Q: What is the target, and where does the binder sit?

A: It is a DNA-binding response regulator from Enterococcus. The site spans helices and neighbouring loops, mixing nonpolar and charged side chains. All structures and binding effects here are computed rather than measured, and may be mistaken.

Q: The target sequence is: MKRVVIIDDEKMIVEGLNFFLKERFPNDLSIVKTYLQSEEALIELKKISFDILITDICMLNMTGLELIKEIQKQKEFEAIVVSAYHNFDYAKESIDLGVRTYLTKPIDFEKLSTVIEKIIDESPKHGIEQREQFSKVTNQLIAVIQEDYVSDLYLNGLAEKLHYNAAYLGQLFQKEVGEPFNLYLLNYRIEKAKELLHQTEWSVDEISHAVGFQTPTYFIRMFKNHIGLTPLKYRKTL

The starting minibinder, our first baseline, is: NEEDEETIREFKELLKKAKSKSEFLKLFIEIFSFLQELQKNGSSEEIYEKVMALTYQAIEKAKEFKENQ

Binder Q39 touches target E10 and hydrogen-bonds to target K105. What does Q39S do?

A: Computed binding goes up, making this the baseline. Serine hydrogen-bonds to target E10, which binder Y48 releases. A short hydroxyl side chain may suit that carboxylate.

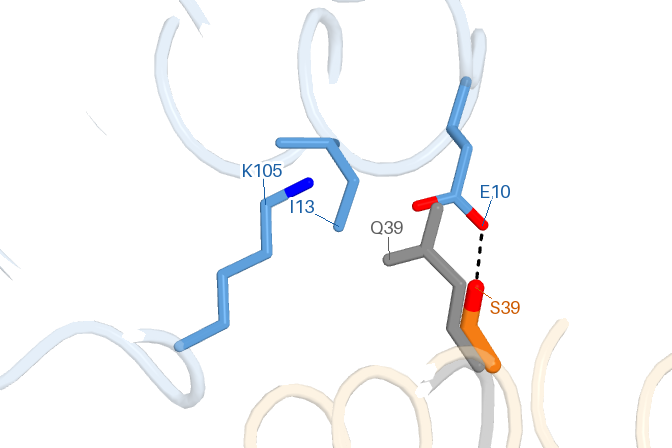
Q39S near target E10, I13 and K105, with the old side chain gray, the new orange and target residues blue. Dashes in these pictures mark polar contacts in a single prediction; a bond that most other predictions lack is treated as absent in the text.

Q: Binder I29, M52 and I59 contact target F109, M12 and F19, respectively. What about I29Y/M52Y/I59Y?

A: It is strongly disfavored by the calculation, and no reliable pose emerges. The tyrosines may crowd the interface, but their effects cannot be separated.

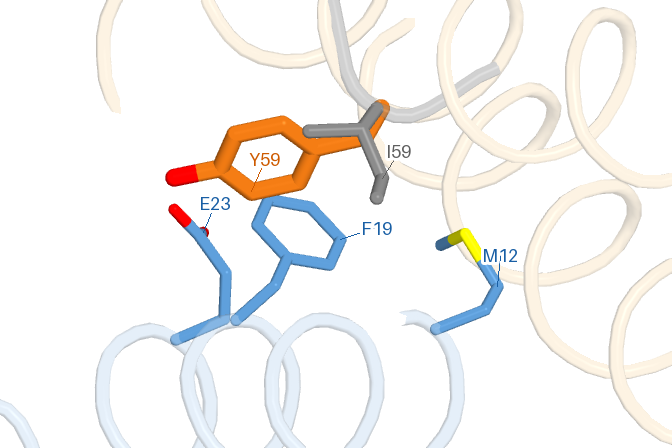
I59Y overlaid on the earlier pose, near target M12, F19 and E23.

Q: Binder F32 rests on target I13, G16 and F109; binder Q36 touches target I13 and P106 and hydrogen-bonds to the I107 backbone. How does F32M/Q36H/I59V fare?

A: It underperforms badly in silico. Its placement is uncertain, so contacts cannot explain the loss.

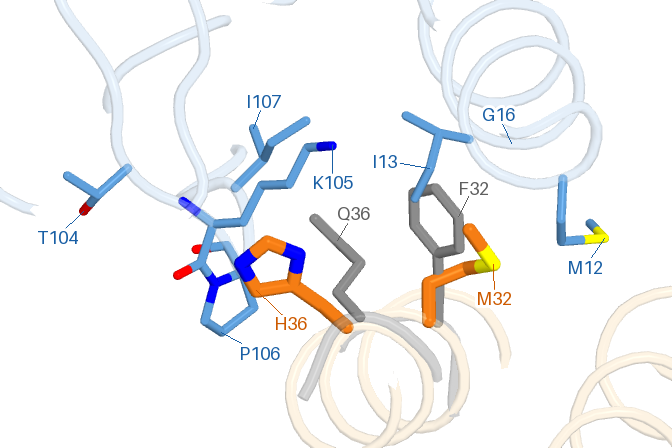
F32M/Q36H overlaid on the earlier pose, near target I13, G16, P106 and I107.

Q: And F32T alone, replacing that same ring?

A: Computed binding drops sharply, with no dependable pose. Small, polar threonine probably cannot cover the surface over target G16 as phenylalanine does.

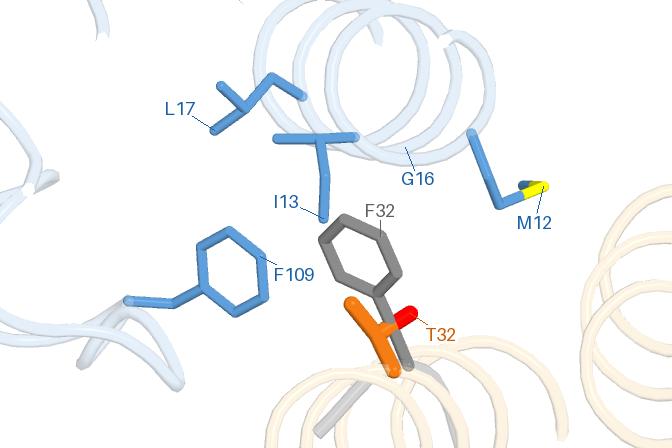
F32T overlaid on the earlier pose, near target I13, G16 and F109.

Q: Binder K26 has no stable contact, K40 hydrogen-bonds to the target backbone at A84 and K105, and binder A62 grazes target F19. What follows from K26N/K40L/A62V?

A: The modelled interface improves, and all three changes carry forward. L40 lies against target A84, K105 and P106, and V62 against target F19 and E23, while N26 stays uninvolved. Added nonpolar packing plausibly outweighs the lost hydrogen bonds.

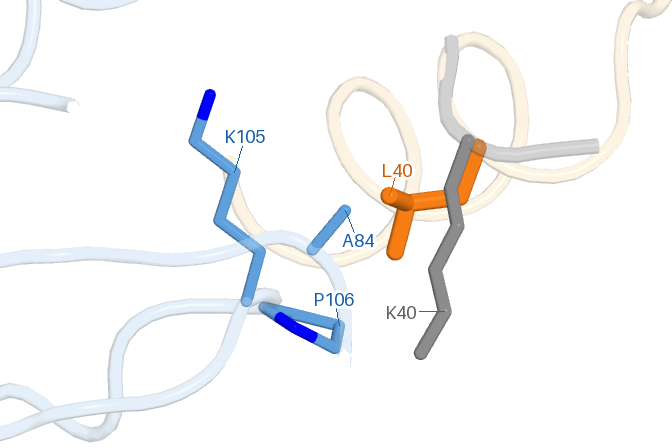
K40L beside target A84, K105 and P106.

Q: Binder V62 now meets target F19 and E23, and binder K66 forms a salt bridge with that glutamate. What about V62K/K66A?

A: It is predicted to impair binding severely. K62 pairs with target E23, but the bridges from binder positions 66 and 21 disappear, as does binder L25's contact with target F19. The new pairing apparently cannot compensate.

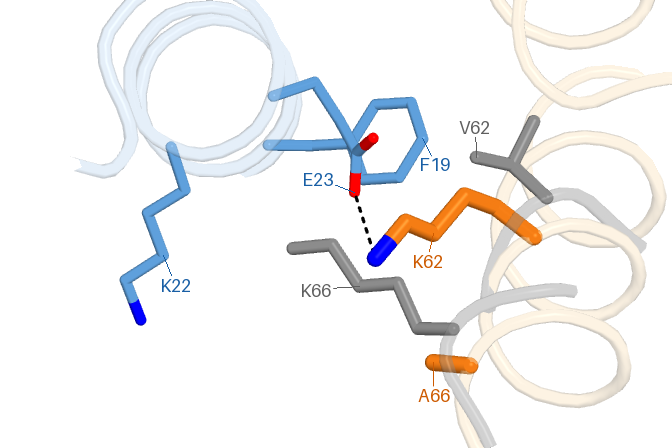
V62K/K66A near target F19, K22 and E23.

Q: E37M/K66I also replaces that bridging lysine, along with a glutamate touching target P106. What happens?

A: Computed binding is essentially unchanged, so the baseline stays. M37 still touches target P106, while I66 only brushes target E23. The K66 bridge seems dispensable, unless the changes offset each other.

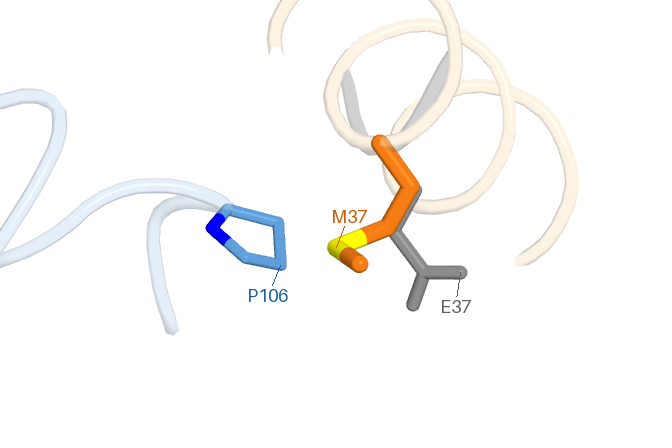
E37M beside target P106.

Q: Binder F32 now covers target M12, I13, G16 and F109, and K66 retains its bridge. What of F32R/K66Y?

A: The calculation heavily disfavors it and yields no trustworthy pose. Burying arginine's charge in a nonpolar patch is a likely cause, though not isolated here.

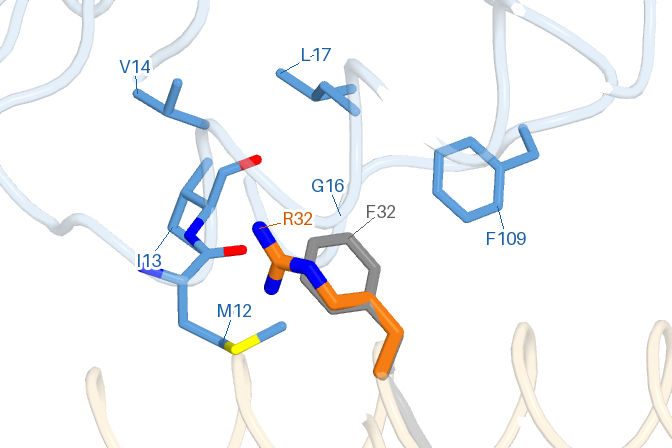
F32R overlaid on the earlier pose, near target M12, I13, G16 and F109.

Q: Binder F28 meets target G16, F19 and F109, binder L35 meets target M12, and Q36 holds the target I107 backbone. How does F28W/L35I/Q36F do?

A: It falls far below the baseline in silico, and its position is unresolved. Phenylalanine cannot make glutamine's side-chain hydrogen bond, and tryptophan may be too bulky, but any of the changes could be responsible.

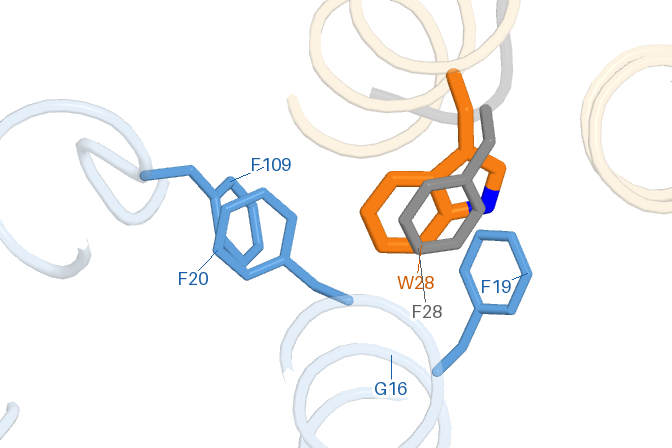
F28W among target G16, F19, F20 and F109.

Q: F32I/Q36R/V62I alters the ring over target G16, that backbone-bonding glutamine and the valine on target F19. What is predicted?

A: A steep loss of binding. Without a credible pose the cause is unclear, although it echoes the other F32 replacements.

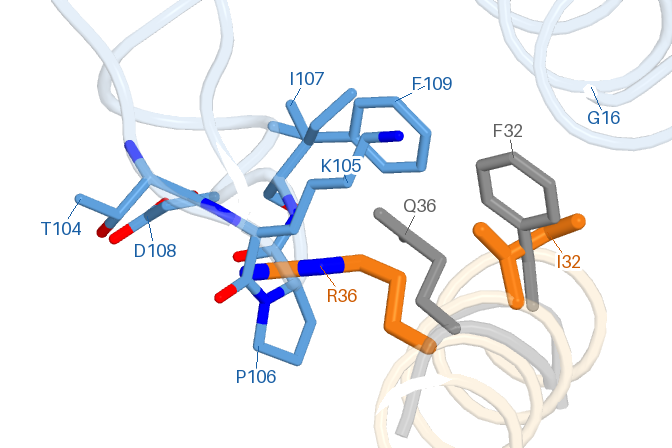
F32I/Q36R overlaid on the earlier pose, near target G16, P106, I107 and F109.

Q: Binder S33 skims target P106, and binder E67 has no lasting contact. And S33K/E67P?

A: This variant outperforms the baseline in silico and replaces it. K33 leans on target P106, binder K63 regains target F19, and P67 makes no consistent contact. Lysine's long hydrocarbon stem may suit the target's proline ring, though P67 could help by stiffening the binder's tail.

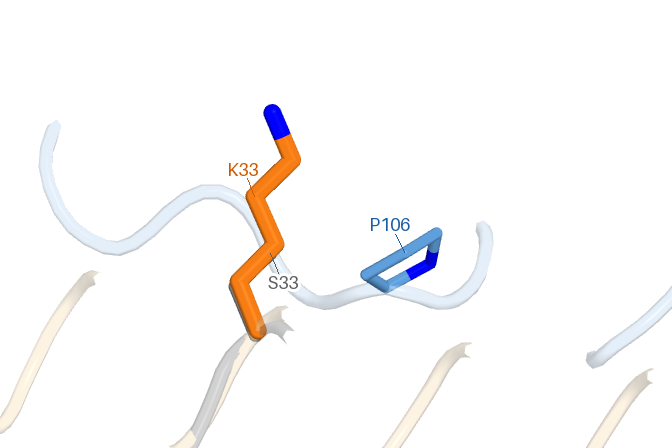
S33K beside target P106.

Q: Binder Y56 touches target M12 and E15, hydrogen-bonding to the latter. What does Y56L do?

A: Computed binding holds about level, and Y56 stays. Leucine keeps only the contact with target M12, suggesting that the hydrogen bond adds little.

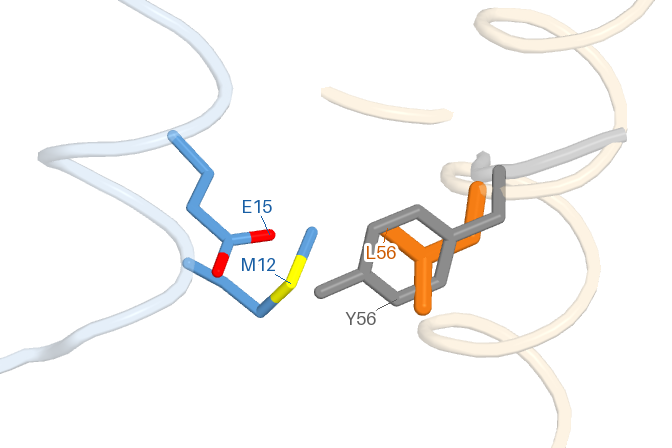
Y56L near target M12 and E15.

Q: Binder L40 sits against target A84 and K105. What about L40F?

A: The modelled interface deteriorates. The ring keeps target A84 and reaches Y85 but leaves K105, so leucine's shape probably fits better between these target loops.

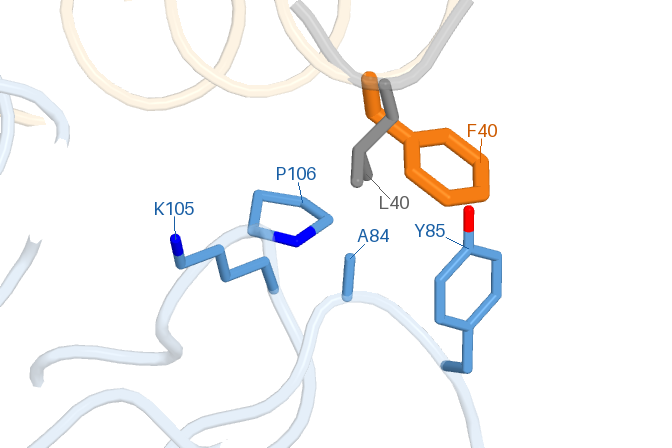
L40F among target A84, Y85, K105 and P106.

Q: Binder K21 pairs with target E23, while V62 contacts target F19 and E23. How does K21R/V62A compare?

A: Computed binding goes down. Arginine preserves the salt bridge, but alanine hardly reaches target F19, making lost packing the likelier cause.

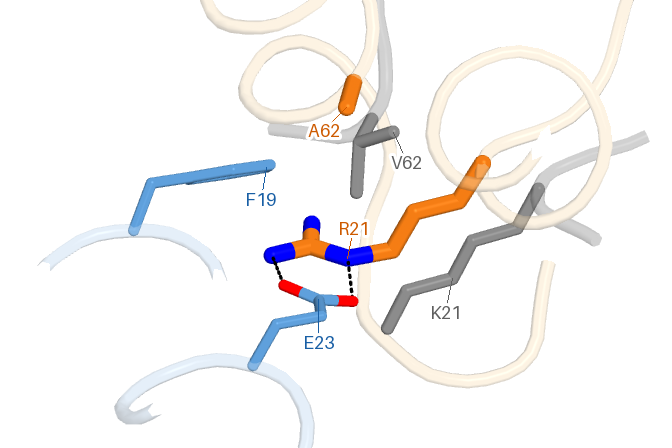
K21R/V62A near target F19 and E23.

Q: And L35V/L40Q, changing the leucines on target M12 and on target A84 and K105?

A: It is disfavored by the calculation. V35 still meets target M12; Q40 hydrogen-bonds to the target K105 backbone but gives up A84. Packing again seems more valuable than a polar bond at position 40, though V35 may share the blame.

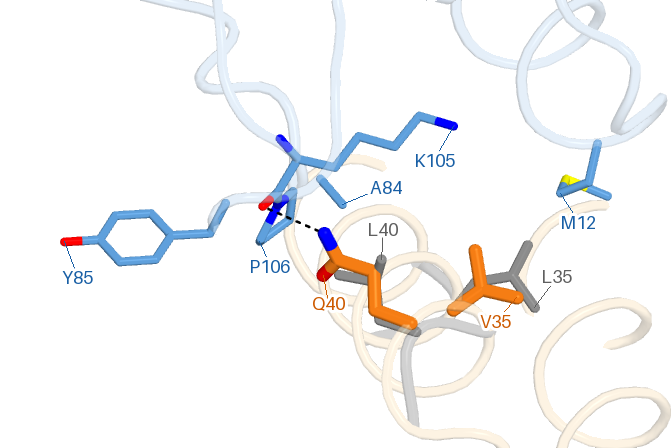
L35V/L40Q near target M12, A84 and K105.

Q: Binder E37 lies on target P106, and V62 on target F19 and E23. What comes of E37D/V62S?

A: It is predicted to impair binding. D37 scarcely reaches target P106, and S62 keeps target F19 but loses E23. Both side chains may be too small.

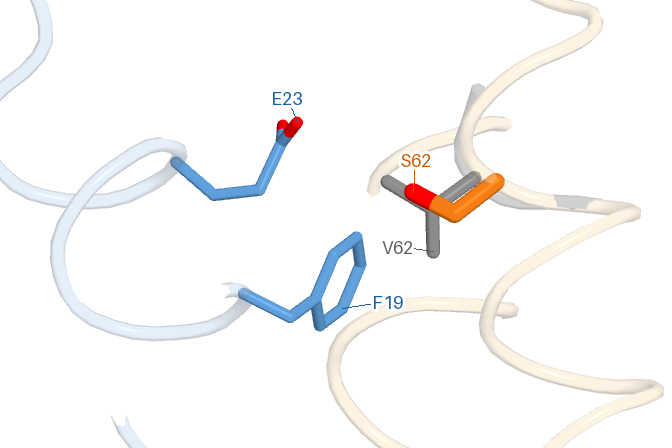
V62S beside target F19 and E23.

Q: F32W/K33Q/Y56P changes the residues over target G16, P106 and E15, respectively. What is the result?

A: The modelled interface deteriorates greatly, and the binder shifts. W32 reaches target L17 and F20 and hydrogen-bonds to the M12 backbone, Q33 bonds to the target F109 backbone, and P56 loses contact. Binder F28 also leaves target G16 and F109. Tryptophan may displace the binder, while proline may distort its third helix.

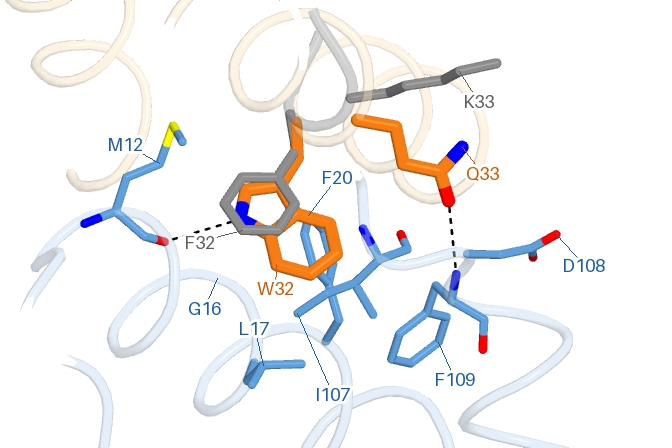
F32W/K33Q near target M12, L17, F20 and F109.

Q: Binder M52 and T55 both touch target M12. What about M52A/T55V?

A: The calculation favors it, so it becomes the baseline. Both new residues still contact target M12, and binder Y48 now joins them while hydrogen-bonding to target E10. Alanine may make room for Y48, and valine may give the methionine a less polar neighbour.

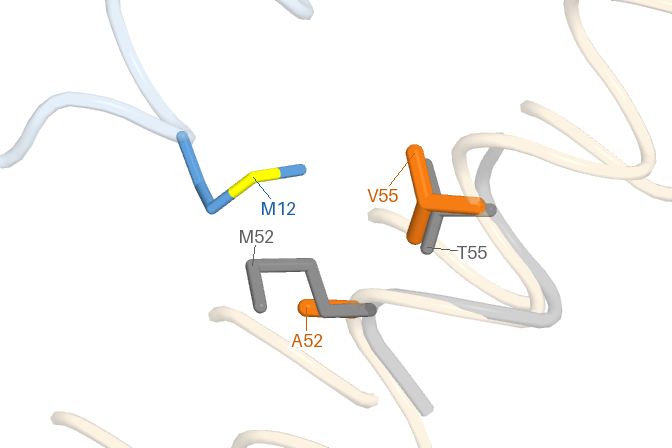
M52A/T55V beside target M12.

Q: Which design is best overall?

A: That one, carrying K26N/S33K/Q39S/K40L/M52A/T55V/A62V/E67P. It far outperforms the start in silico, with a confidently modelled interface.

Its sequence is: NEEDEETIREFKELLKKAKSKSEFLNLFIEIFKFLQELSLNGSSEEIYEKVAALVYQAIEKVKEFKPNQ

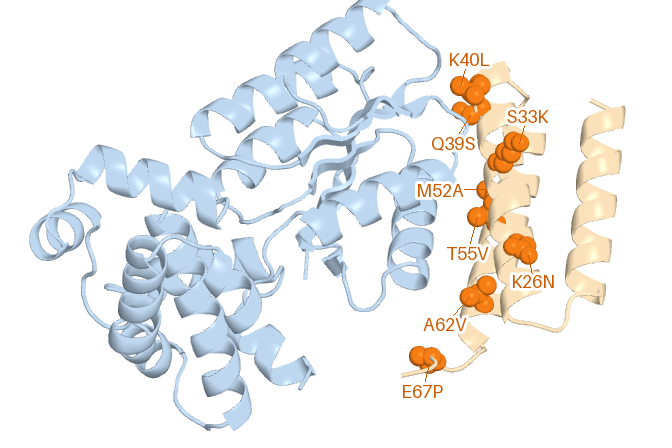
The final complex, with the target pale blue, the binder pale orange and side chains differing from the start as orange spheres.

Q: What does this target want from a binder?

A: The predictions favor a nonpolar core, with binder F28 and F32 covering target G16 and F109. F32 has the clearest support, since every variant replacing it fares far worse, including a single change.

Around that core, they favor moderately sized nonpolar side chains: binder L40 against target A84 and K105, V62 on target F19, and A52 with V55 on target M12. The favored design also places binder S39 by target E10, Q36 on the target I107 backbone, K21 by target E23 and K33 on target P106, though of these only S39 is tested alone.

Binder positions 37, 56 and 66 tolerate some nonpolar replacements. The predictions argue against aromatic or polar residues at 40 and, less directly, against small or charged residues at 62, several added aromatics at once, or proline within a helix.